Computed mutations of a minibinder against phosphoribosyl-ATP diphosphatase

Target sequence: MTNFLKVKEFMKTFGQEVLNKPSFPDHKTVNLRLELIKEELNELEEAIEKKDLVEVADALTDILYVTYGAGHAFGIDLDSCFNEVQSSNMSKLDNNGKPIYNEYGKVLKGPNYFEPNLKKFID

Starting design: VSDPRVRRILYLHLERKARRALRELGGRGVSVDEIAELEARRYARLFGGDLEAAREFMRELIRELARQ

Here is the predicted structure of the unmutated complex.
């Protein structure tokens, strides 16, 4: 079971709304989901300032948790979206499965590169 | 906070934050009422910036958890 699906289980168990198709939920839900992500990002910043690695791990995990919660609130399959983005990122490799660098160390796009297409998971 | 969809999300998110605040600040001798005020100010944006709504919610939540 993926972390995205674990968050879905939590939300269903505790009565938080999960959409099954991509759409905007009620505007109050949209606003709250945005603010939850912002709040956890602020807590990560505070953990970094305190140099507290346990709190950094907690804040990063909470960012994942509330971000996956927002995915379910919008009915967006973030596992499929993540796989598409990952495949696009790895498509930068050459035909031998190796990264290509210019003389300054910048990663170039290989001959098989493609842009991610998330529209197919929304429409 | 009257919308049950919003209240349900808020409660589950803030309960864990409140328990951490009680453990950490309570362990330093900060009173339950002061902890509730600090947490209300900290999380007021989750209530749309309505500080009084945040105070009402956090006082109830923090006092309930402190009795456990």
């Amino acid at each position: 079971m993926t972390n995205f699906l674990k968050v879905k289980e939590f939300m269903k168990t505790f009565g938080q709304e999960v959409l099954n198709k991509p759409s905007f939920p009620d505007h109050k839900t949209v606003n709250l989901r945005l603010e939850l992500i912002k709040e956890e990002l602020n807590e990560l910043e505070e953990a970094i300032e305190k140099k507290d690695l346990v709190e950094v791990a907690d804040a990063l995990t909470d960012i994942l948790y509330v971000t996956y919660g927002a995915g379910h609130a919008f009915g967006i399959d973030l596992d499929s979206c993540f796989n598409e983005v990952q495949s696009s990122n790895m498509s930068k490799l050459d035909n031998n499965g190796k990264p290509i660098y210019n003389e300054y160390g910048k990663v170039l796009k290989g001959p098989n590169y493609f842009e991610p297409n998330l529209k197919k998971f929304i429409d | 906070v009257s919308d049950p969809r919003v209240r349900r999300i808020l409660y589950l998110h803030l309960e864990r934050k409140a328990r951490r605040a009680l453990r950490e600040l309570g362990g330093r001798g900060v009173s339950v009422d002061e902890i509730a005020e600090l947490e209300a100010r900290r999380y007021a944006r989750l209530f749309g910036g309505d500080l009084e709504a945040a105070r009402e919610f956090m006082r109830e939540l923090i006092r309930e958890l402190a009795r456990q």

The site on the target was largely helical. It included an acidic stretch (Glu35, Glu39, Glu40, Glu43, Glu46, Asp58 and Asp62), nonpolar side chains (Phe10, Phe14, Leu32 and Leu36) and a loop from Gly15 to Glu17. The 68-residue binder faced it with its first and second helices. All structures and outcomes described here were computed, and none was measured.

Candidate 1. The binder mutations Val6 to Ala and Arg20 to Trp ranked worse than the starting design. In the first helix, Val6 had rested against the target's Lys28, and Arg20 had formed salt bridges with its Glu43 and Asp58. No reliable pose emerged. Tryptophan cannot supply that charge pairing, though the smaller alanine may also have cost something.

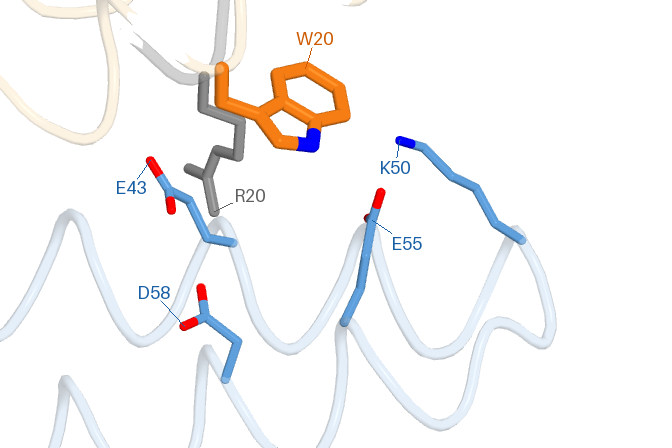
Arg20 to Trp near the target's Glu43, Glu55 and Asp58, with the old side chain gray, the new one orange and target residues blue. Throughout, dashed lines are the polar contacts of just the one model drawn; only those that persist from model to model count as bonds in the text.

Candidate 2. With Ile9 to Ala and Leu12 to Asn, predicted affinity was lower. These first-helix residues had covered the target's Gln16, Leu32 and Arg33 (Ile9) and its Phe10, Phe14 and Gln16 (Leu12). The model could not place the variant with confidence, perhaps because both mutations removed nonpolar surface.

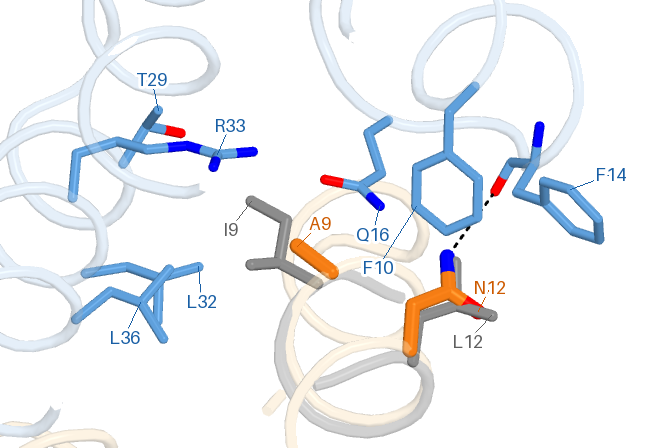
Ile9 to Ala and Leu12 to Asn, with the target's Phe10, Phe14, Gln16 and Leu32.

Candidate 3. Arg5 to Lys and Tyr43 to His left predicted binding essentially unchanged, and neither was kept. Lys5, in the first helix, paired with the target's Glu17 instead of Asp26. In the second helix, His43 still lay against the target's Glu39 and hydrogen-bonded to it instead of Glu43. One set of polar partners apparently substituted for another.

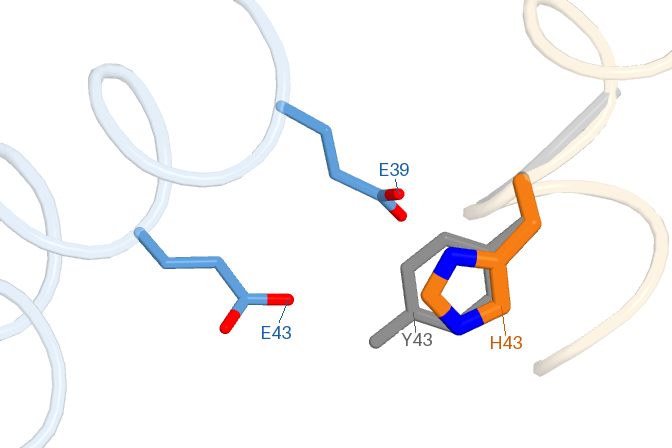
Tyr43 to His beside the target's Glu39 and Glu43.

Candidate 4. Arg5 to Lys, this time with Arg8 to Phe, made the binder less likely to bind, by the model. Arg8, in the first helix, had hydrogen-bonded to the backbone of the target's Gly15, which a phenylalanine side chain cannot do. The pose was uncertain. Since Lys5 had been tolerated in candidate 3, Phe8 was the likelier cause.

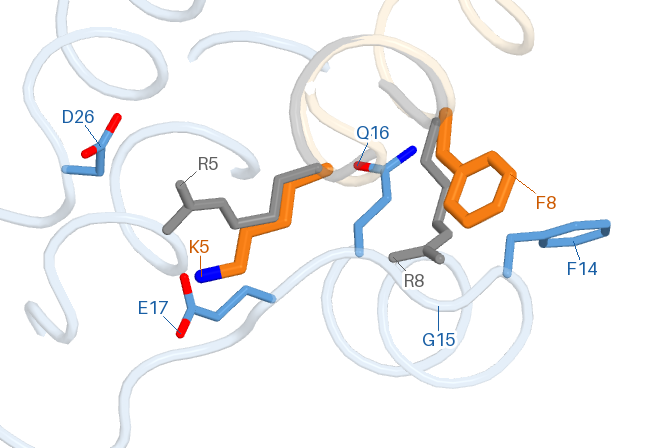
Arg8 to Phe and Arg5 to Lys near the target's Gly15, Glu17 and Asp26.

Candidate 5. Val30 to Leu and Arg42 to Tyr improved predicted binding, and this became the best design so far. In the second helix, Arg42 had formed salt bridges with the target's Glu43 and Glu46. Tyr42 instead lay against Glu46 and hydrogen-bonded to it and to the target's Asn42, suggesting that a ring with a polar tip suited this spot. Binder position 30, in a loop, had no lasting target contact either way, but an indirect contribution remained possible.

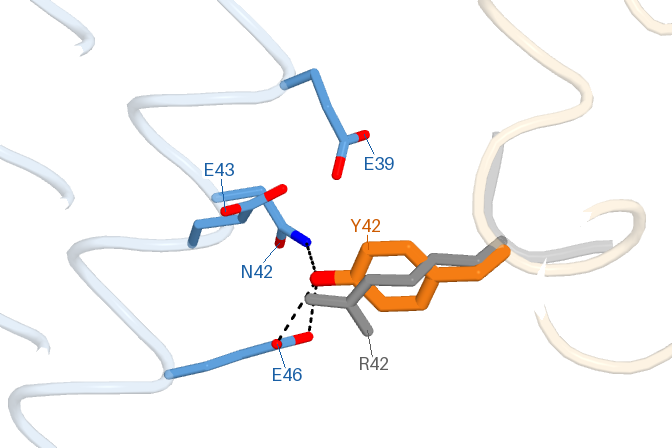
Arg42 to Tyr among the target's Asn42, Glu43 and Glu46.

Candidate 6. Leu10 to Lys and Leu46 to Glu ranked far worse than the best design so far. The binder's Leu10, in the first helix, and Leu46, in the second, had both touched the target's Leu32, with Leu46 also reaching Glu35 and Leu36. No dependable pose was found. Burying charges against leucines was probably costly, and the new glutamate would also have faced acidic neighbors.

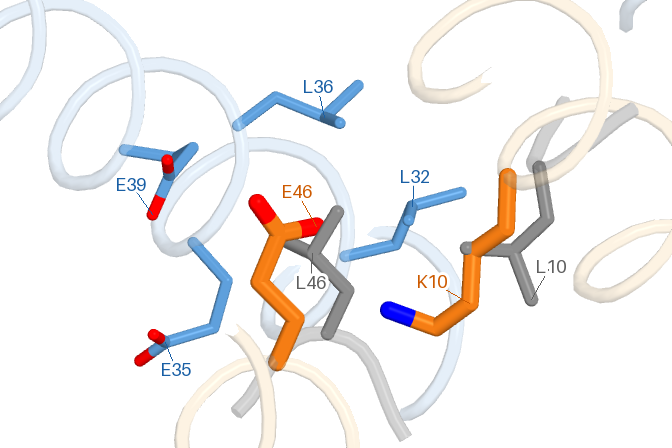
Leu46 to Glu and Leu10 to Lys near the target's Leu32, Glu35 and Leu36.

Candidate 7. After Leu12 to Met and Lys17 to Gly, predicted affinity was much lower. The binder's Lys17 had formed salt bridges with the target's Glu40, Glu43 and Asp62. Glycine removed that charge and tends to loosen a helix, whereas methionine kept position 12 nonpolar. Gly17 was thus the stronger suspect, although there was no trustworthy pose to inspect.

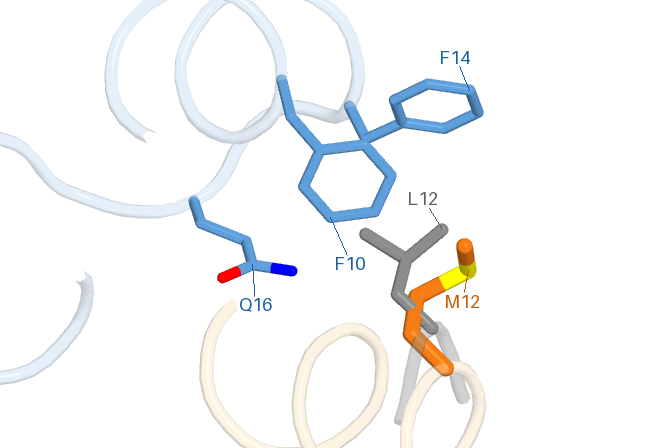
Leu12 to Met beside the target's Phe10, Phe14 and Gln16.

Candidate 8. Asp3 to Asn and Leu46 to Arg greatly reduced predicted binding. Asn3 removed a binder loop charge that had sat near the target's like-charged Asp26, which should have been harmless. Arg46 put a charge where leucine had met the target's Leu32 and Leu36. The pose was unresolved, but together with candidate 6 this suggested that neither charge suited position 46.

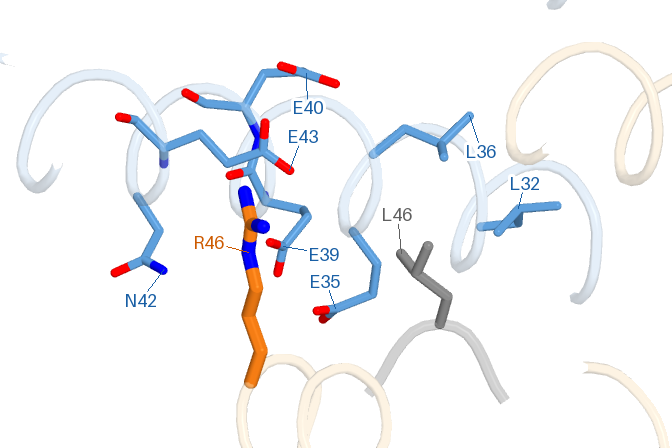
Leu46 to Arg, laid onto the earlier design's pose, near the target's Leu32, Glu35, Leu36 and Glu39.

Candidate 9. Ile9 to Glu and Arg45 to Phe left the binder far less likely to bind, by the model. Glu9 introduced a charge where isoleucine had covered the target's Leu32, and Phe45, in the second helix, gave up a salt bridge to the target's Glu35. Either could explain why no convincing pose appeared.

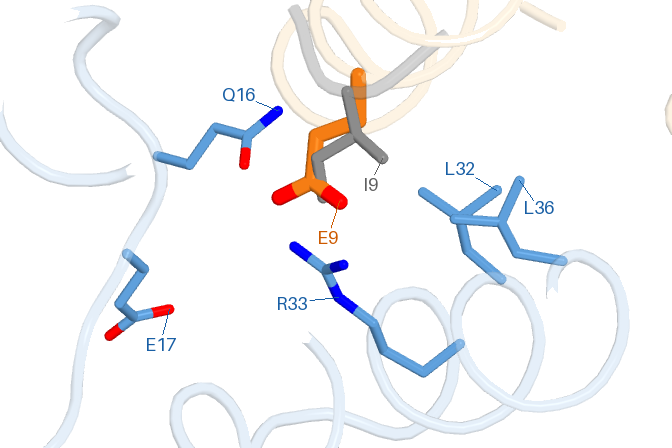
Ile9 to Glu near the target's Gln16, Leu32 and Arg33.

Candidate 10. With Arg5 to His and Leu12 to Ala, predicted affinity was higher, and both were carried forward. Arg5 had by then only grazed the target's Glu17. His5 settled against the target's Gln16 and Glu17, hydrogen-bonding to the Glu17 backbone and to Thr29. Ala12 kept the target's Phe10 but lost Phe14 and Gln16. The closer fit at the loop may have outweighed that loss, though the mutations were not tested apart.

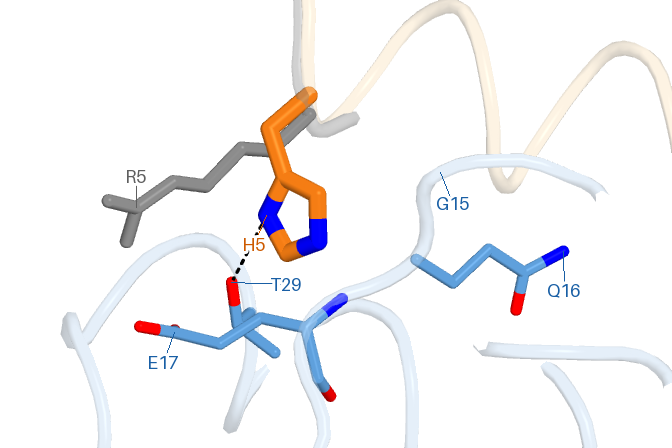
Arg5 to His beside the target's Gln16, Glu17 and Thr29.

Candidate 11. His5 to Ser and Tyr43 to His ranked worse. Ser5 retained the hydrogen bond to the target's Glu17 backbone but lost the ring's packing and the bond to Thr29. His43 again bonded to the target's Glu39 instead of Glu43, and the binder's Tyr42 lost its packing against Glu43 and Glu46. His43 had been tolerated in candidate 3, which pointed tentatively to Ser5.

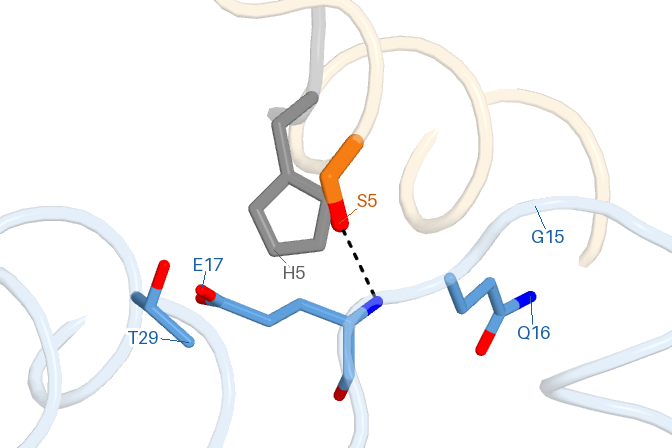
His5 to Ser beside the target's Gln16, Glu17 and Thr29.

Candidate 12. Arg8 to Ser and Leu46 to Ile reduced predicted binding. Ser8 hydrogen-bonded to the backbone of the target's Phe14 instead of Gly15. Ile46 kept the target's Leu36 and Glu39 but lost Glu35, while the binder's Leu10 slipped off Leu32 and its Lys17 off Asp62. Shorter reach at position 8 or different branching at 46 may have shifted the fit.

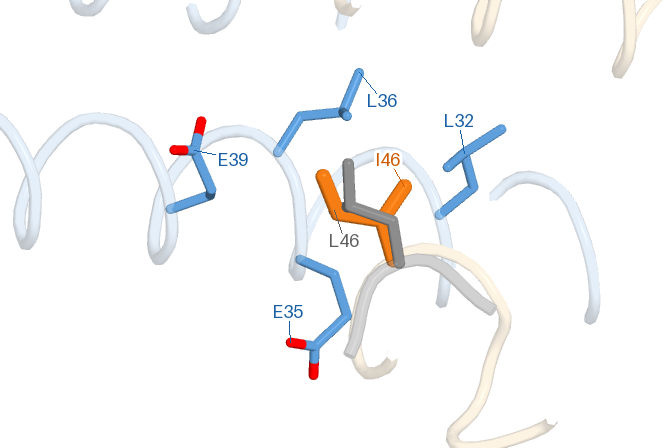
Leu46 to Ile near the target's Glu35, Leu36 and Glu39.

Candidate 13. Leu10 to Ile and Arg16 to Tyr lowered predicted affinity. Ile10 touched the target's Leu32 as leucine had. In the first helix, Arg16 had formed a salt bridge with the target's Asp62, whereas Tyr16 found no stable partner. The missing charge was the simpler explanation.

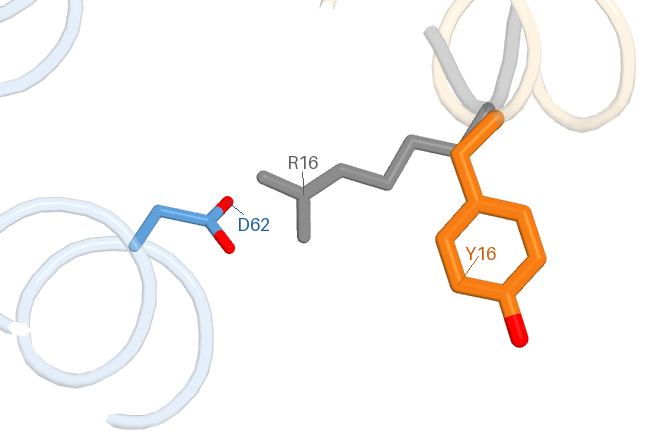
Arg16 to Tyr near the target's Asp62.

Candidate 14. Arg8 to Glu and Tyr42 to Lys ranked much worse. Glu8 still touched the target's Gly15 but no longer hydrogen-bonded to its backbone. Lys42 only brushed the target's Glu39, Glu43 and Glu46, losing tyrosine's packing and its bonds to Asn42 and Glu46. Positive charge alone seemed a poor substitute for the ring, although Glu8 also put acid against an acidic target.

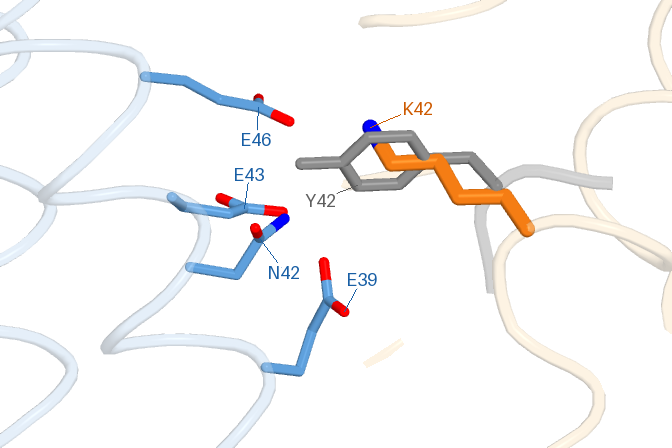
Tyr42 to Lys among the target's Glu39, Asn42, Glu43 and Glu46.

Candidate 15. His5 to Ala and Arg16 to Ile made binding less likely, by the model. Ala5 lost histidine's hold on the target's Gln16, Glu17 and Thr29, and Ile16 lost the salt bridge to its Asp62. The binder's Lys17 and Arg20 also lost bridges, to the target's Asp62 and Glu43 respectively. Neither nonpolar replacement could offer the original polar interactions, so both plausibly contributed.

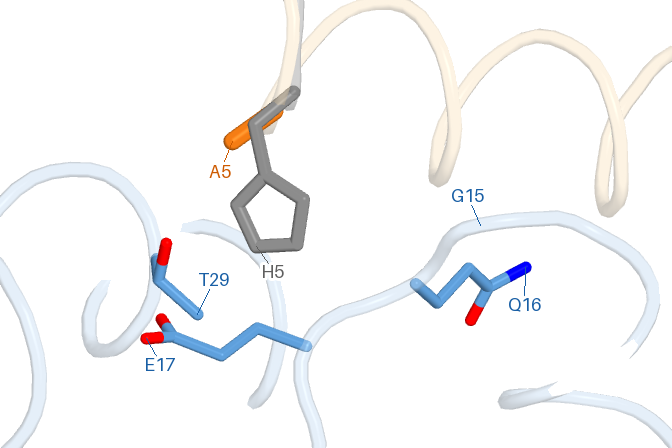
His5 to Ala beside the target's Gln16, Glu17 and Thr29.

Candidate 16. Val6 to Ile and Glu15 to Leu ranked better and gave a new best design so far. Val6 had by then scarcely reached the target's Lys28 and Leu32. The larger Ile6 packed against both, and the binder's Ile9 regained the target's Arg33. Binder position 15, also in the first helix, had no lasting target contact before or after. Leucine there may have helped indirectly, by favoring the helix or removing negative charge.

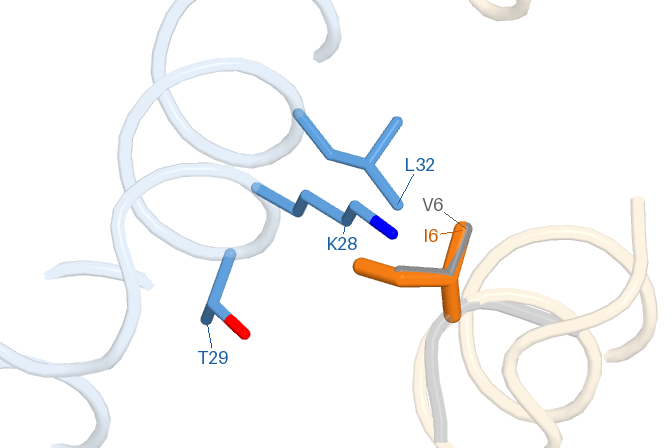
Val6 to Ile beside the target's Lys28, Thr29 and Leu32.

Candidate 17. With Ala12 to Trp and Leu46 to Phe, predicted binding was sharply reduced. Trp12 still touched the target's Phe10, and Phe46 kept its Leu32, Glu35 and Leu36 while adding Glu39. The binder's Tyr42 lost its packing on the target's Glu46. These contacts did not explain so large a drop, though crowding by the rings was possible.

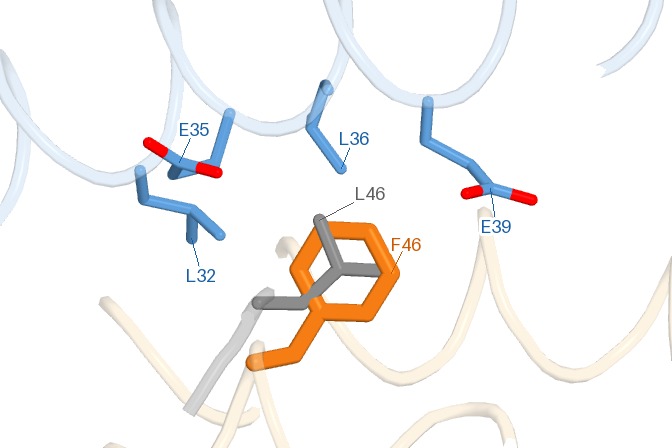
Leu46 to Phe near the target's Leu32, Glu35, Leu36 and Glu39.

Candidate 18. Ile9 to Tyr and Tyr42 to Asn gave a far lower predicted affinity. The model settled on no clear pose. Tyrosine may have been too bulky for isoleucine's place among the target's Gln16, Leu32 and Arg33, and asparagine too short to reproduce Tyr42's contacts with the target's Asn42 and Glu46.

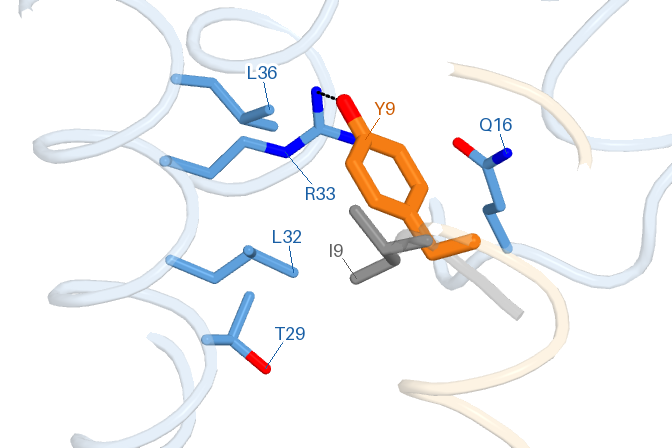
Ile9 to Tyr among the target's Gln16, Leu32 and Arg33.

Candidate 19. Arg8 to Ala and Tyr43 to Ala ranked far worse. Ala8 lost the hydrogen bond to the target's Gly15 backbone and only skimmed that region. Ala43 lost tyrosine's packing on the target's Glu39 and its bond to Glu43. Both helices had thus given up a contact point, which probably accounted for the decline.

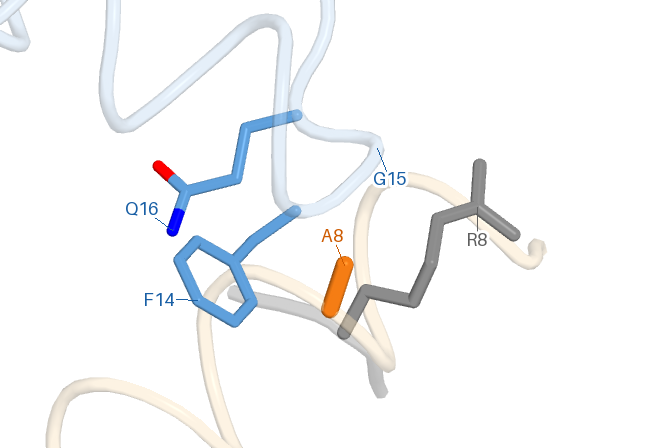
Arg8 to Ala beside the target's Phe14, Gly15 and Gln16.

The best design overall was candidate 16, which ranked far better than the start and had a confidently predicted interface. It carried Arg5 to His, Val6 to Ile, Leu12 to Ala, Glu15 to Leu, Val30 to Leu and Arg42 to Tyr.

Final design: VSDPHIRRILYAHLLRKARRALRELGGRGLSVDEIAELEARYYARLFGGDLEAAREFMRELIRELARQ

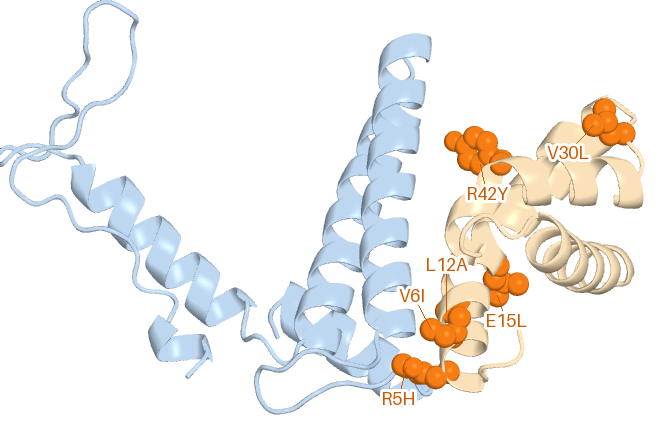
The whole final complex, with the target pale blue, the binder pale orange and side chains that differ from the start as orange spheres.

Because mutations came in pairs, the preferences at single positions remained inferences. The predictions favored medium-sized aliphatic side chains around the target's Leu32 and Leu36, supplied by the binder's Ile6, Ile9, Leu10 and Leu46, while alanine sufficed at position 12. They favored positive charge at binder positions 16, 17 and 20, facing the target's Glu40, Glu43, Asp58 and Asp62, and at 45, facing Glu35. At the target's Gly15 to Glu17 loop, they favored the binder's His5 and Arg8, which combined packing with hydrogen bonds to the backbone. Along the target's Glu39 to Glu46 stretch, they favored rings able to hydrogen-bond: tyrosine at binder position 42, and tyrosine or possibly histidine at 43.

The predictions argued against charges at binder positions 9, 10 and 46, large rings at 9, 12 and 46, removal of the basic side chains facing the target's acids, and trimming positions 5, 8, 42 or 43 to small residues.